# Designing a minibinder for a Streptomyces acyl carrier protein

The binder covers a mostly helical surface of a Streptomyces acyl carrier protein, where leucines and a phenylalanine lie among small polar and charged side chains.

Target sequence: MEELRLLPEHERRELVETLVVEEFRSALFMTPQDEFPLDTGFLDMGLTSLRLSEVKLSLEKKLECEISTAALFGHPTAGQLIDHLCA

Starting binder, a 93-residue miniprotein: SRDVLEEAERALEAAGLSEEAKGILLDALMFEAVRSRGEDRALYRRAIVRILETLSEEIAIFIVEHYEHRAPGDRARLFRSIEERVREAFRRQ

Folding the sequences together gives this model.
Amino acid sequence: MEELRLLPEHERRELVETLVVEEFRSALFMTPQDEFPLDTGFLDMGLTSLRLSEVKLSLEKKLECEISTAALFGHPTAGQLIDHLCA
Amino acid sequence: SRDVLEEAERALEAAGLSEEAKGILLDALMFEAVRSRGEDRALYRRAIVRILETLSEEIAIFIVEHYEHRAPGDRARLFRSIEERVREAFRRQ
């Protein structure tokens, strides 16, 4: 995250959004034709708790930040999580 | 339902649950544990801990905290007891 803070705000948001969406699309086995719903809860998308934990760890590694359990549950949609990560 | 318990025990004894199978079974056992009381709840809790012990500690704790954050008051005690057992199991490793 420290390196991302050097980018203009709109570029940082675009990168974070791309990473978050790609990780969840992969975990959900979505095809290119499937639109990703930014406002649907992670649990309502059919992720197991184990798969969600793996997405969290992957995002933490790629973003070089920690995503606490409380932060993830306080922002239970991809749109909310992206907003949180870019704040 | 005792069918989920039987499946869990059989799979654990077979030694080789895939990670995907662990995730599915774990969520099913969590759901059954919340719906159960007394002896059945204790059996589900035991099976849950046995599966969580096969995961990384970080993943196992995240999963239990995930359920704990969603649980209404009295159900949270179930998940806290699971967390305590899991942390103890990892200390022995």
């Amino acid at each position: 995250m420290e390196e991302l803070r050097l980018l203009p705000e709109h570029e940082r948001r675009e990168l974070v959004e791309t990473l978050v969406v790609e990780e969840f699309r992969s975990a959900l086995f979505m095809t290119p034709q499937d639109e990703f719903p930014l406002d649907t809860g992670f649990l309502d998308m059919g992720l197991t708790s184990l798969r969600l934990s793996e997405v969290k760890l992957s995002l933490e590694k790629k973003l070089e930040c920690e995503i606490s359990t409380a932060a993830l549950f306080g922002h239970p949609t991809a749109g909310q999580l992206i907003d949180h990560l870019c704040a | 339902s005792r069918d989920v318990l039987e499946e869990a025990e059989r799979a654990l004894e077979a030694a080789g649950l895939s990670e995907e199978a662990k995730g599915i079974l774990l969520d099913a056992l969590m759901f059954e544990a919340v719906r159960s009381r007394g002896e059945d709840r204790a059996l589900y809790r035991r099976a849950i801990v046995r599966i969580l012990e096969t995961l990384s500690e970080e993943i196992a704790i995240f999963i239990v905290e995930h359920y704990e954050h969603r649980a209404p008051g009295d159900r949270a005690r179930l998940f806290r007891s699971i967390e305590e057992r899991v942390r103890e199991a990892f200390r022995r490793q």

Every structure and binding outcome here is computed, and none is measured. Each variant is made from, and compared with, the best design so far, called the template.

## Asp27 to Glu

Asp27, in the binder's second helix, hydrogen-bonds to target Ser49, including its backbone. What's the binding outcome of Asp27 to Glu?

Prediction: A reduction, with no reliable placement on the target. The extra methylene probably pushes the carboxylate out of hydrogen-bonding position.

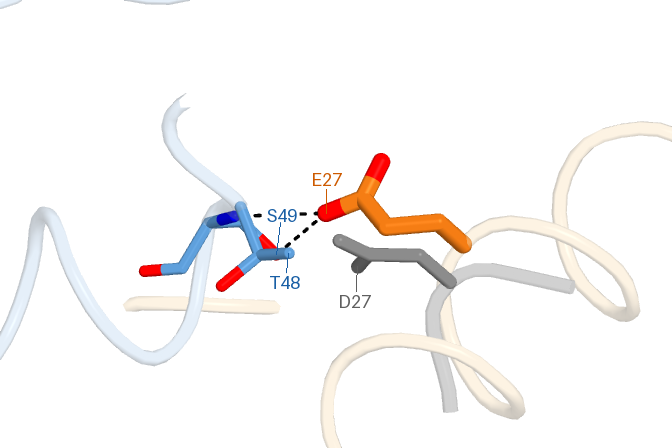
Asp27 to Glu near target Thr48 and Ser49, with the old side chain gray, the new one orange and target residues blue. Throughout, dashed lines are the polar contacts of just the one model drawn; the description keeps to bonds found in a majority of the models.

## Ala76 to Lys

Binder Ala76, in the fifth helix, makes no lasting target contact. Is the Ala76 to Lys variant a weaker or stronger partner?

Prediction: Apparently neither. Lysine also stays clear of the target, and the template is kept.

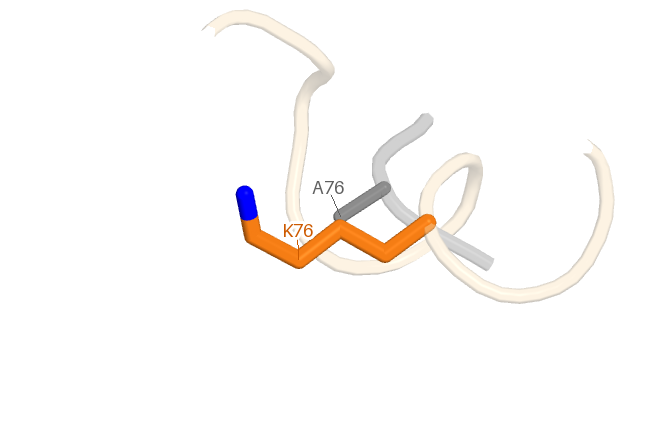
Ala76 to Lys, with no target residue close enough to draw.

## Glu19 to Asp, Leu55 to Gln and Glu65 to Arg

Binder Glu19 (second helix) lies near the like-charged target Glu54, loop residue Leu55 touches target Leu50, and Glu65 (fourth helix) hydrogen-bonds to target Thr69. Do these mutations strengthen binding?

Prediction: No, binding gets weaker, and the complex is uncertain. Losing either the nonpolar contact or the hydrogen bond could contribute, but the effects cannot be separated.

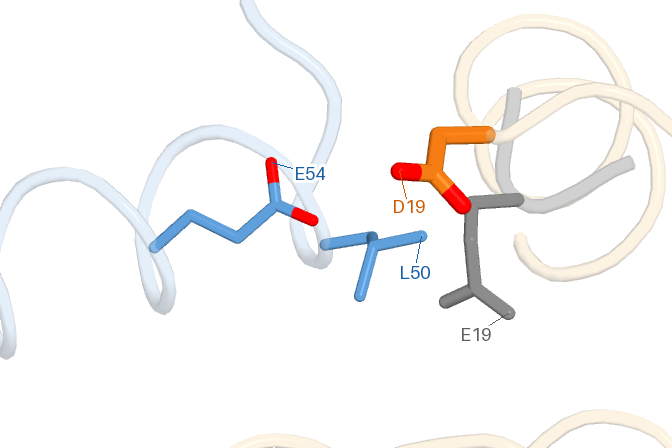
Glu19 to Asp near target Leu50 and Glu54.

## Leu25 to Ala

Binder Leu25, in the second helix, has no consistent contact with the target. What comes of Leu25 to Ala?

Prediction: No meaningful shift. Alanine makes no steady contact either, so the template stands.

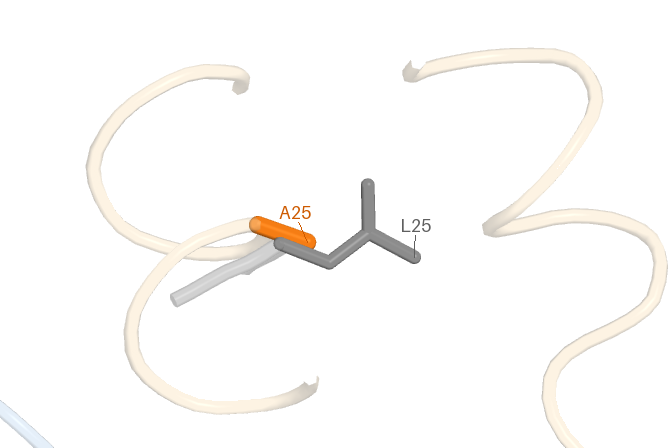
Leu25 to Ala, with no target residue within drawing range.

## Glu58 to Met

Binder Glu58, in the fourth helix, rests against target Leu57 near the negatively charged target Glu60. Is the Glu58 to Met variant a weaker or stronger partner?

Prediction: Weaker, it appears, with no dependable docking. Removing a like charge might seem helpful, so the contacts leave this unexplained.

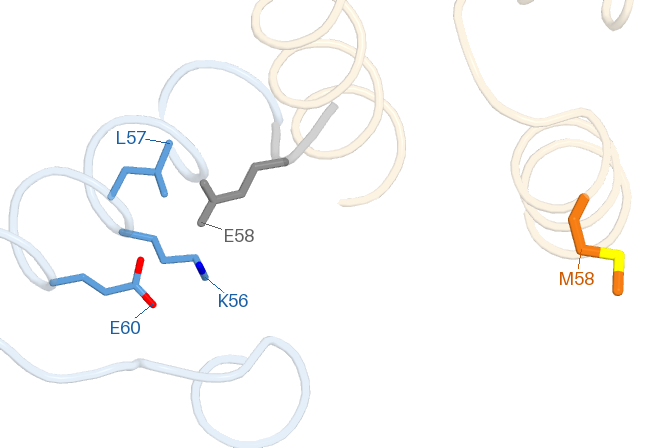
Glu58 to Met, overlaid on the template's pose, near target Lys56, Leu57 and Glu60.

## Glu19 to Trp, Asp27 to His and Ile63 to Thr

Binder Glu19 neighbours target Glu54, Asp27 hydrogen-bonds to target Ser49, and Ile63 (fourth helix) contacts target Ser49 and Leu50. Do these mutations strengthen binding?

Prediction: No, binding weakens, and the binder's position is unresolved. Losing the aspartate is a plausible cause, though the other two mutations may also matter.

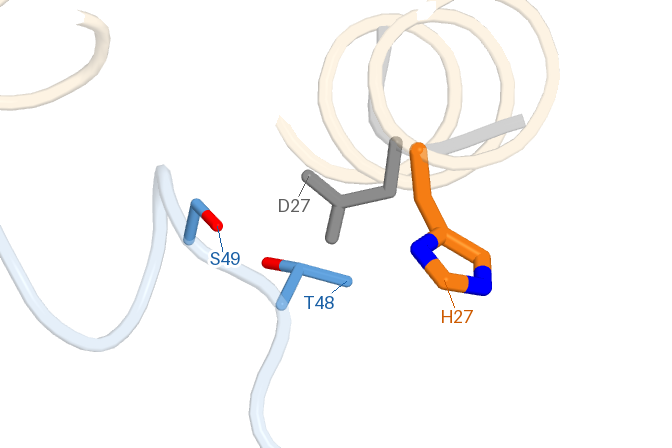
Asp27 to His, overlaid on the template's pose, near target Thr48 and Ser49.

## Ile59 to Asn, Phe62 to Tyr and Glu65 to Thr

Along the binder's fourth helix, Ile59 touches target Leu57, Phe62 nestles among target Ser53, Lys56, Thr69 and Leu72, and Glu65 hydrogen-bonds to target Thr69. What's the binding outcome of mutating all three?

Prediction: A reduction, without a trustworthy complex. Polar groups may be costly to bury against the leucines, but no single mutation can be blamed.

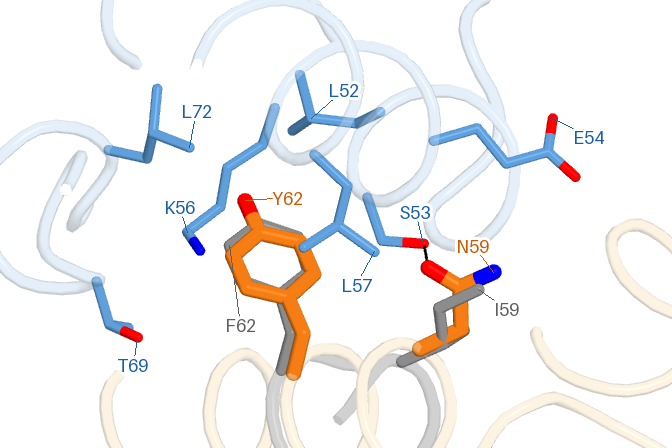
Phe62 to Tyr and Ile59 to Asn, with target residues including Ser53, Lys56, Leu57 and Leu72.

## Glu65 to Trp

Binder Glu65 hydrogen-bonds to target Thr69. Is the Glu65 to Trp variant a weaker or stronger partner?

Prediction: Weaker, it appears, and no clear binding arrangement emerges. Tryptophan, like the arginine and threonine tried here, lacks the carboxylate that probably accepts this bond.

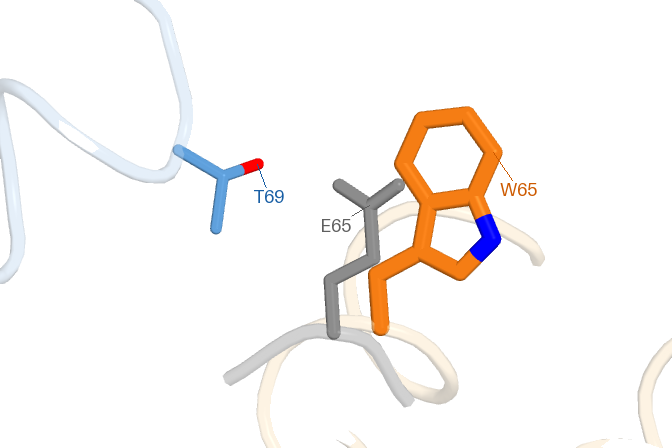
Glu65 to Trp beside target Thr69.

## Glu58 to Leu

Binder Glu58 lies against target Leu57, close to target Glu60. Does Glu58 to Leu strengthen binding?

Prediction: No, binding gets weaker, and the placement is doubtful. Both nonpolar replacements fare poorly, suggesting that glutamate has a role the contacts do not reveal.

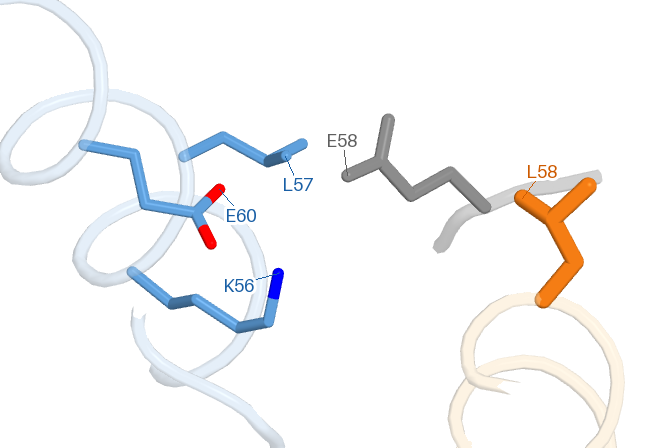
Glu58 to Leu near target Lys56, Leu57 and Glu60.

## His66 to Phe

Binder His66, in the fourth helix, touches target Leu43 and Phe73 and hydrogen-bonds to target Ser49. What's the binding outcome of His66 to Phe?

Prediction: An improvement, and the variant becomes the template. Phe66 lies against target Leu43 and Leu52. Filling this greasy hollow with a nonpolar ring seems to outweigh the lost hydrogen bond.

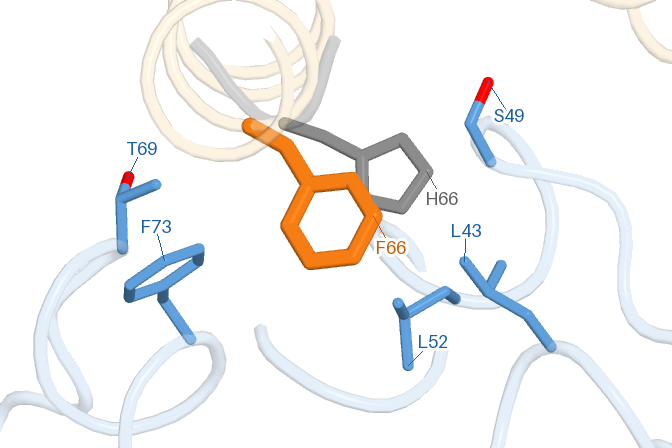
His66 to Phe among target Leu43, Ser49, Leu52, Thr69 and Phe73.

## His69 to Phe

Binder His69, in the fourth helix, leans on target Thr69 and Phe73. Is the His69 to Phe variant a weaker or stronger partner?

Prediction: Apparently neither, so the template is unchanged. Phenylalanine touches the same residues, suggesting that either ring serves.

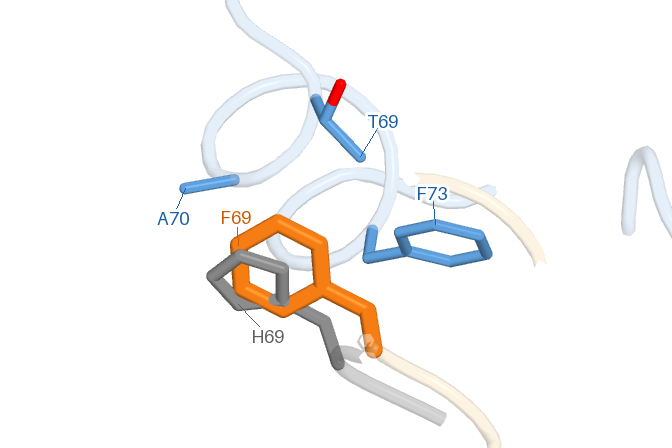
His69 to Phe near target Thr69, Ala70 and Phe73.

## Ala15 to Gly, Glu19 to Arg and His69 to Phe

Binder Ala15, in a loop, has no steady target contact, Glu19 sits near target Glu54, and His69 touches target Thr69 and Phe73. Do these mutations strengthen binding?

Prediction: Yes, and all three enter the template. Arg19 lies against target Glu54 and forms a salt bridge with it, Phe69 retains only the target Phe73 contact, and Gly15 stays clear. Binder Glu20 loses a salt bridge to target Arg51. Turning repulsion into attraction at position 19 is a plausible explanation, although no variant tests that mutation alone.

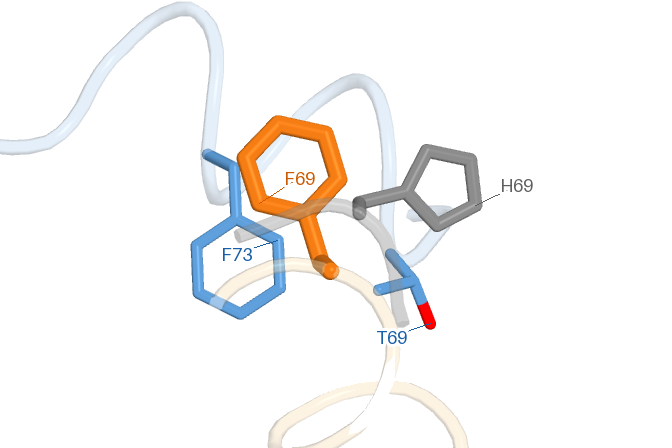
His69 to Phe beside target Thr69 and Phe73.

## Ile63 to Val

Binder Ile63 sits against target Ser49 and Leu50. What does Ile63 to Val do to binding?

Prediction: A reduction, even though binder Glu20 regains its salt bridge to target Arg51. Valine keeps both neighbours but, one carbon smaller, probably fills the space less well.

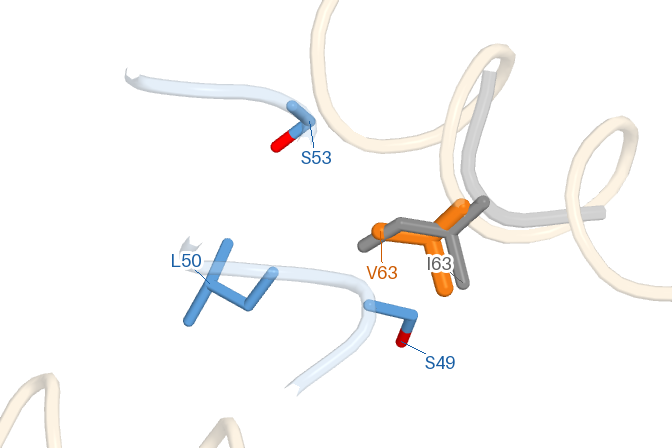
Ile63 to Val near target Ser49, Leu50 and Ser53.

## Asp27 to Glu in the current template

Binder Asp27 now touches target Thr48 while keeping its hydrogen bonds to target Ser49. Is the Asp27 to Glu variant a weaker or stronger partner here?

Prediction: Much weaker, it appears, with no credible docking. The charge is unchanged, so the site seems to need aspartate's shorter reach.

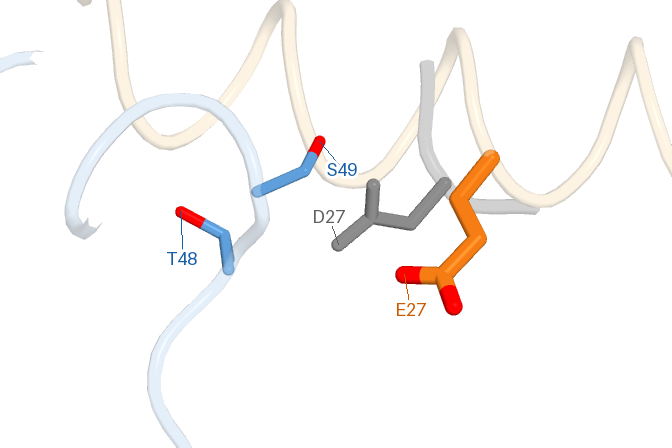
Asp27 to Glu, overlaid on the template's pose, near target Thr48 and Ser49.

## Ile24 to Met

Binder Ile24, in the second helix, only grazes target Thr48. Does Ile24 to Met strengthen binding?

Prediction: No, binding stays about the same, and the template remains. Methionine's contact is just as marginal.

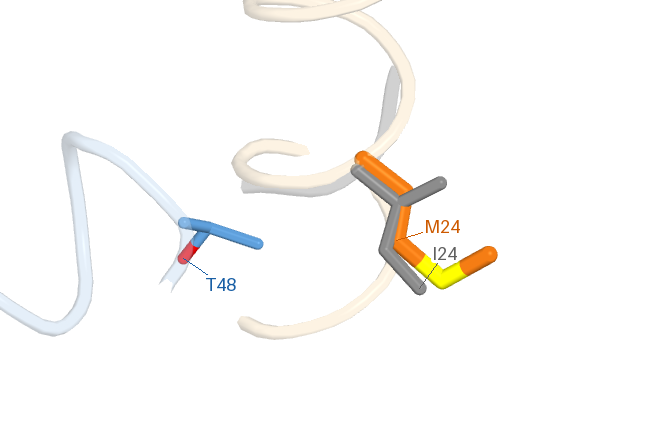
Ile24 to Met beside target Thr48.

## Arg70 to Ile

Binder Arg70, in the fourth helix, touches target Leu43. What's the binding outcome of Arg70 to Ile?

Prediction: No meaningful shift, so arginine stays. Isoleucine loses that contact, while binder Glu20 pairs with target Arg51 and binder Glu58 no longer sits close to target Glu60. These changes may offset one another.

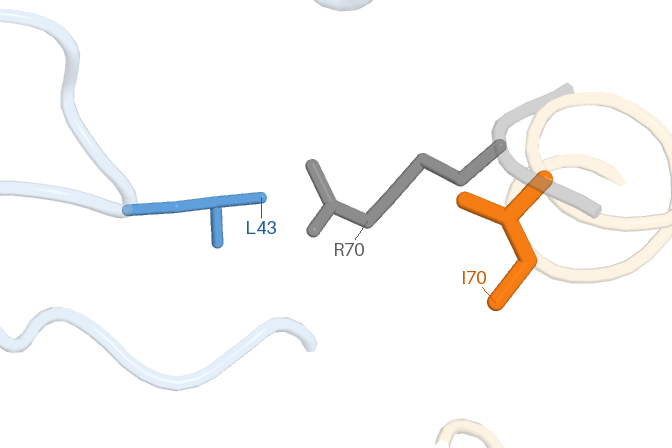
Arg70 to Ile beside target Leu43.

## Tyr67 to His

Binder Tyr67, in the fourth helix, just brushes target Ser49. Is the Tyr67 to His variant a weaker or stronger partner?

Prediction: Stronger, it appears, and it becomes the template. His67 hydrogen-bonds to target Ser49, probably because the smaller ring puts a nitrogen within reach. Binder Arg19 and Ile59 gain contacts with target Leu50 and Ser53 respectively, while binder Phe62 loses touch with target Thr69.

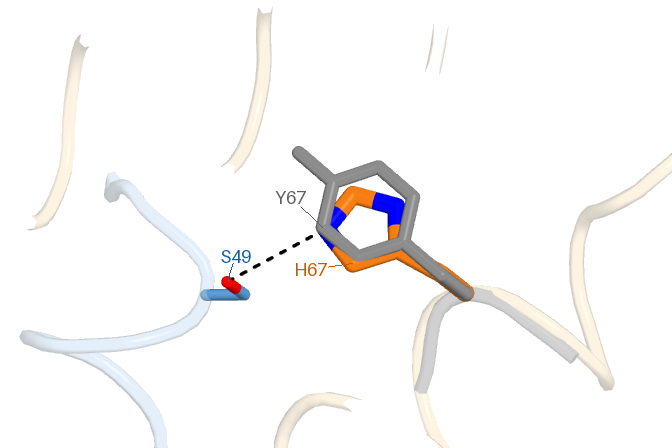
Tyr67 to His beside target Ser49.

## The resulting design

The best design carries Ala15 to Gly, Glu19 to Arg, His66 to Phe, Tyr67 to His and His69 to Phe. It is predicted to bind far better than the starting binder, with a confidently modelled interface.

Final sequence: SRDVLEEAERALEAGGLSREAKGILLDALMFEAVRSRGEDRALYRRAIVRILETLSEEIAIFIVEFHEFRAPGDRARLFRSIEERVREAFRRQ

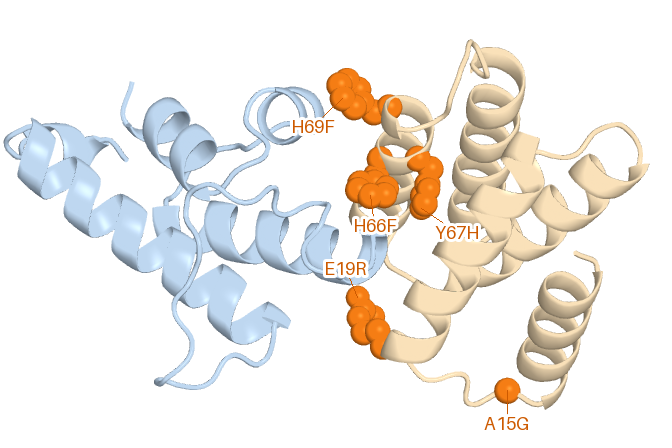
The final complex, with the target pale blue, the binder pale orange and side chains that differ from the start as orange spheres.

## What does this target want from a binder?

The predictions favor a nonpolar face on the binder's fourth helix. Phe66 covers target Leu43, Leu52 and Phe73, Phe62 meets target Leu52 and Leu72, and Ile63 and Ile59 meet target Leu50 and Leu57 respectively. Binder position 69 accepts either histidine or phenylalanine against target Phe73.

They also favor well-placed polar partners: binder Asp27 and His67 for target Ser49, binder Glu65 for target Thr69 and, less certainly, binder Arg19 opposite target Glu54.

They argue against lengthening binder Asp27, shrinking Ile63, putting tryptophan at position 65, or making Glu58 nonpolar despite its like-charged neighbour. The mutations tried at binder positions 24, 25, 70 and 76 make little predicted difference.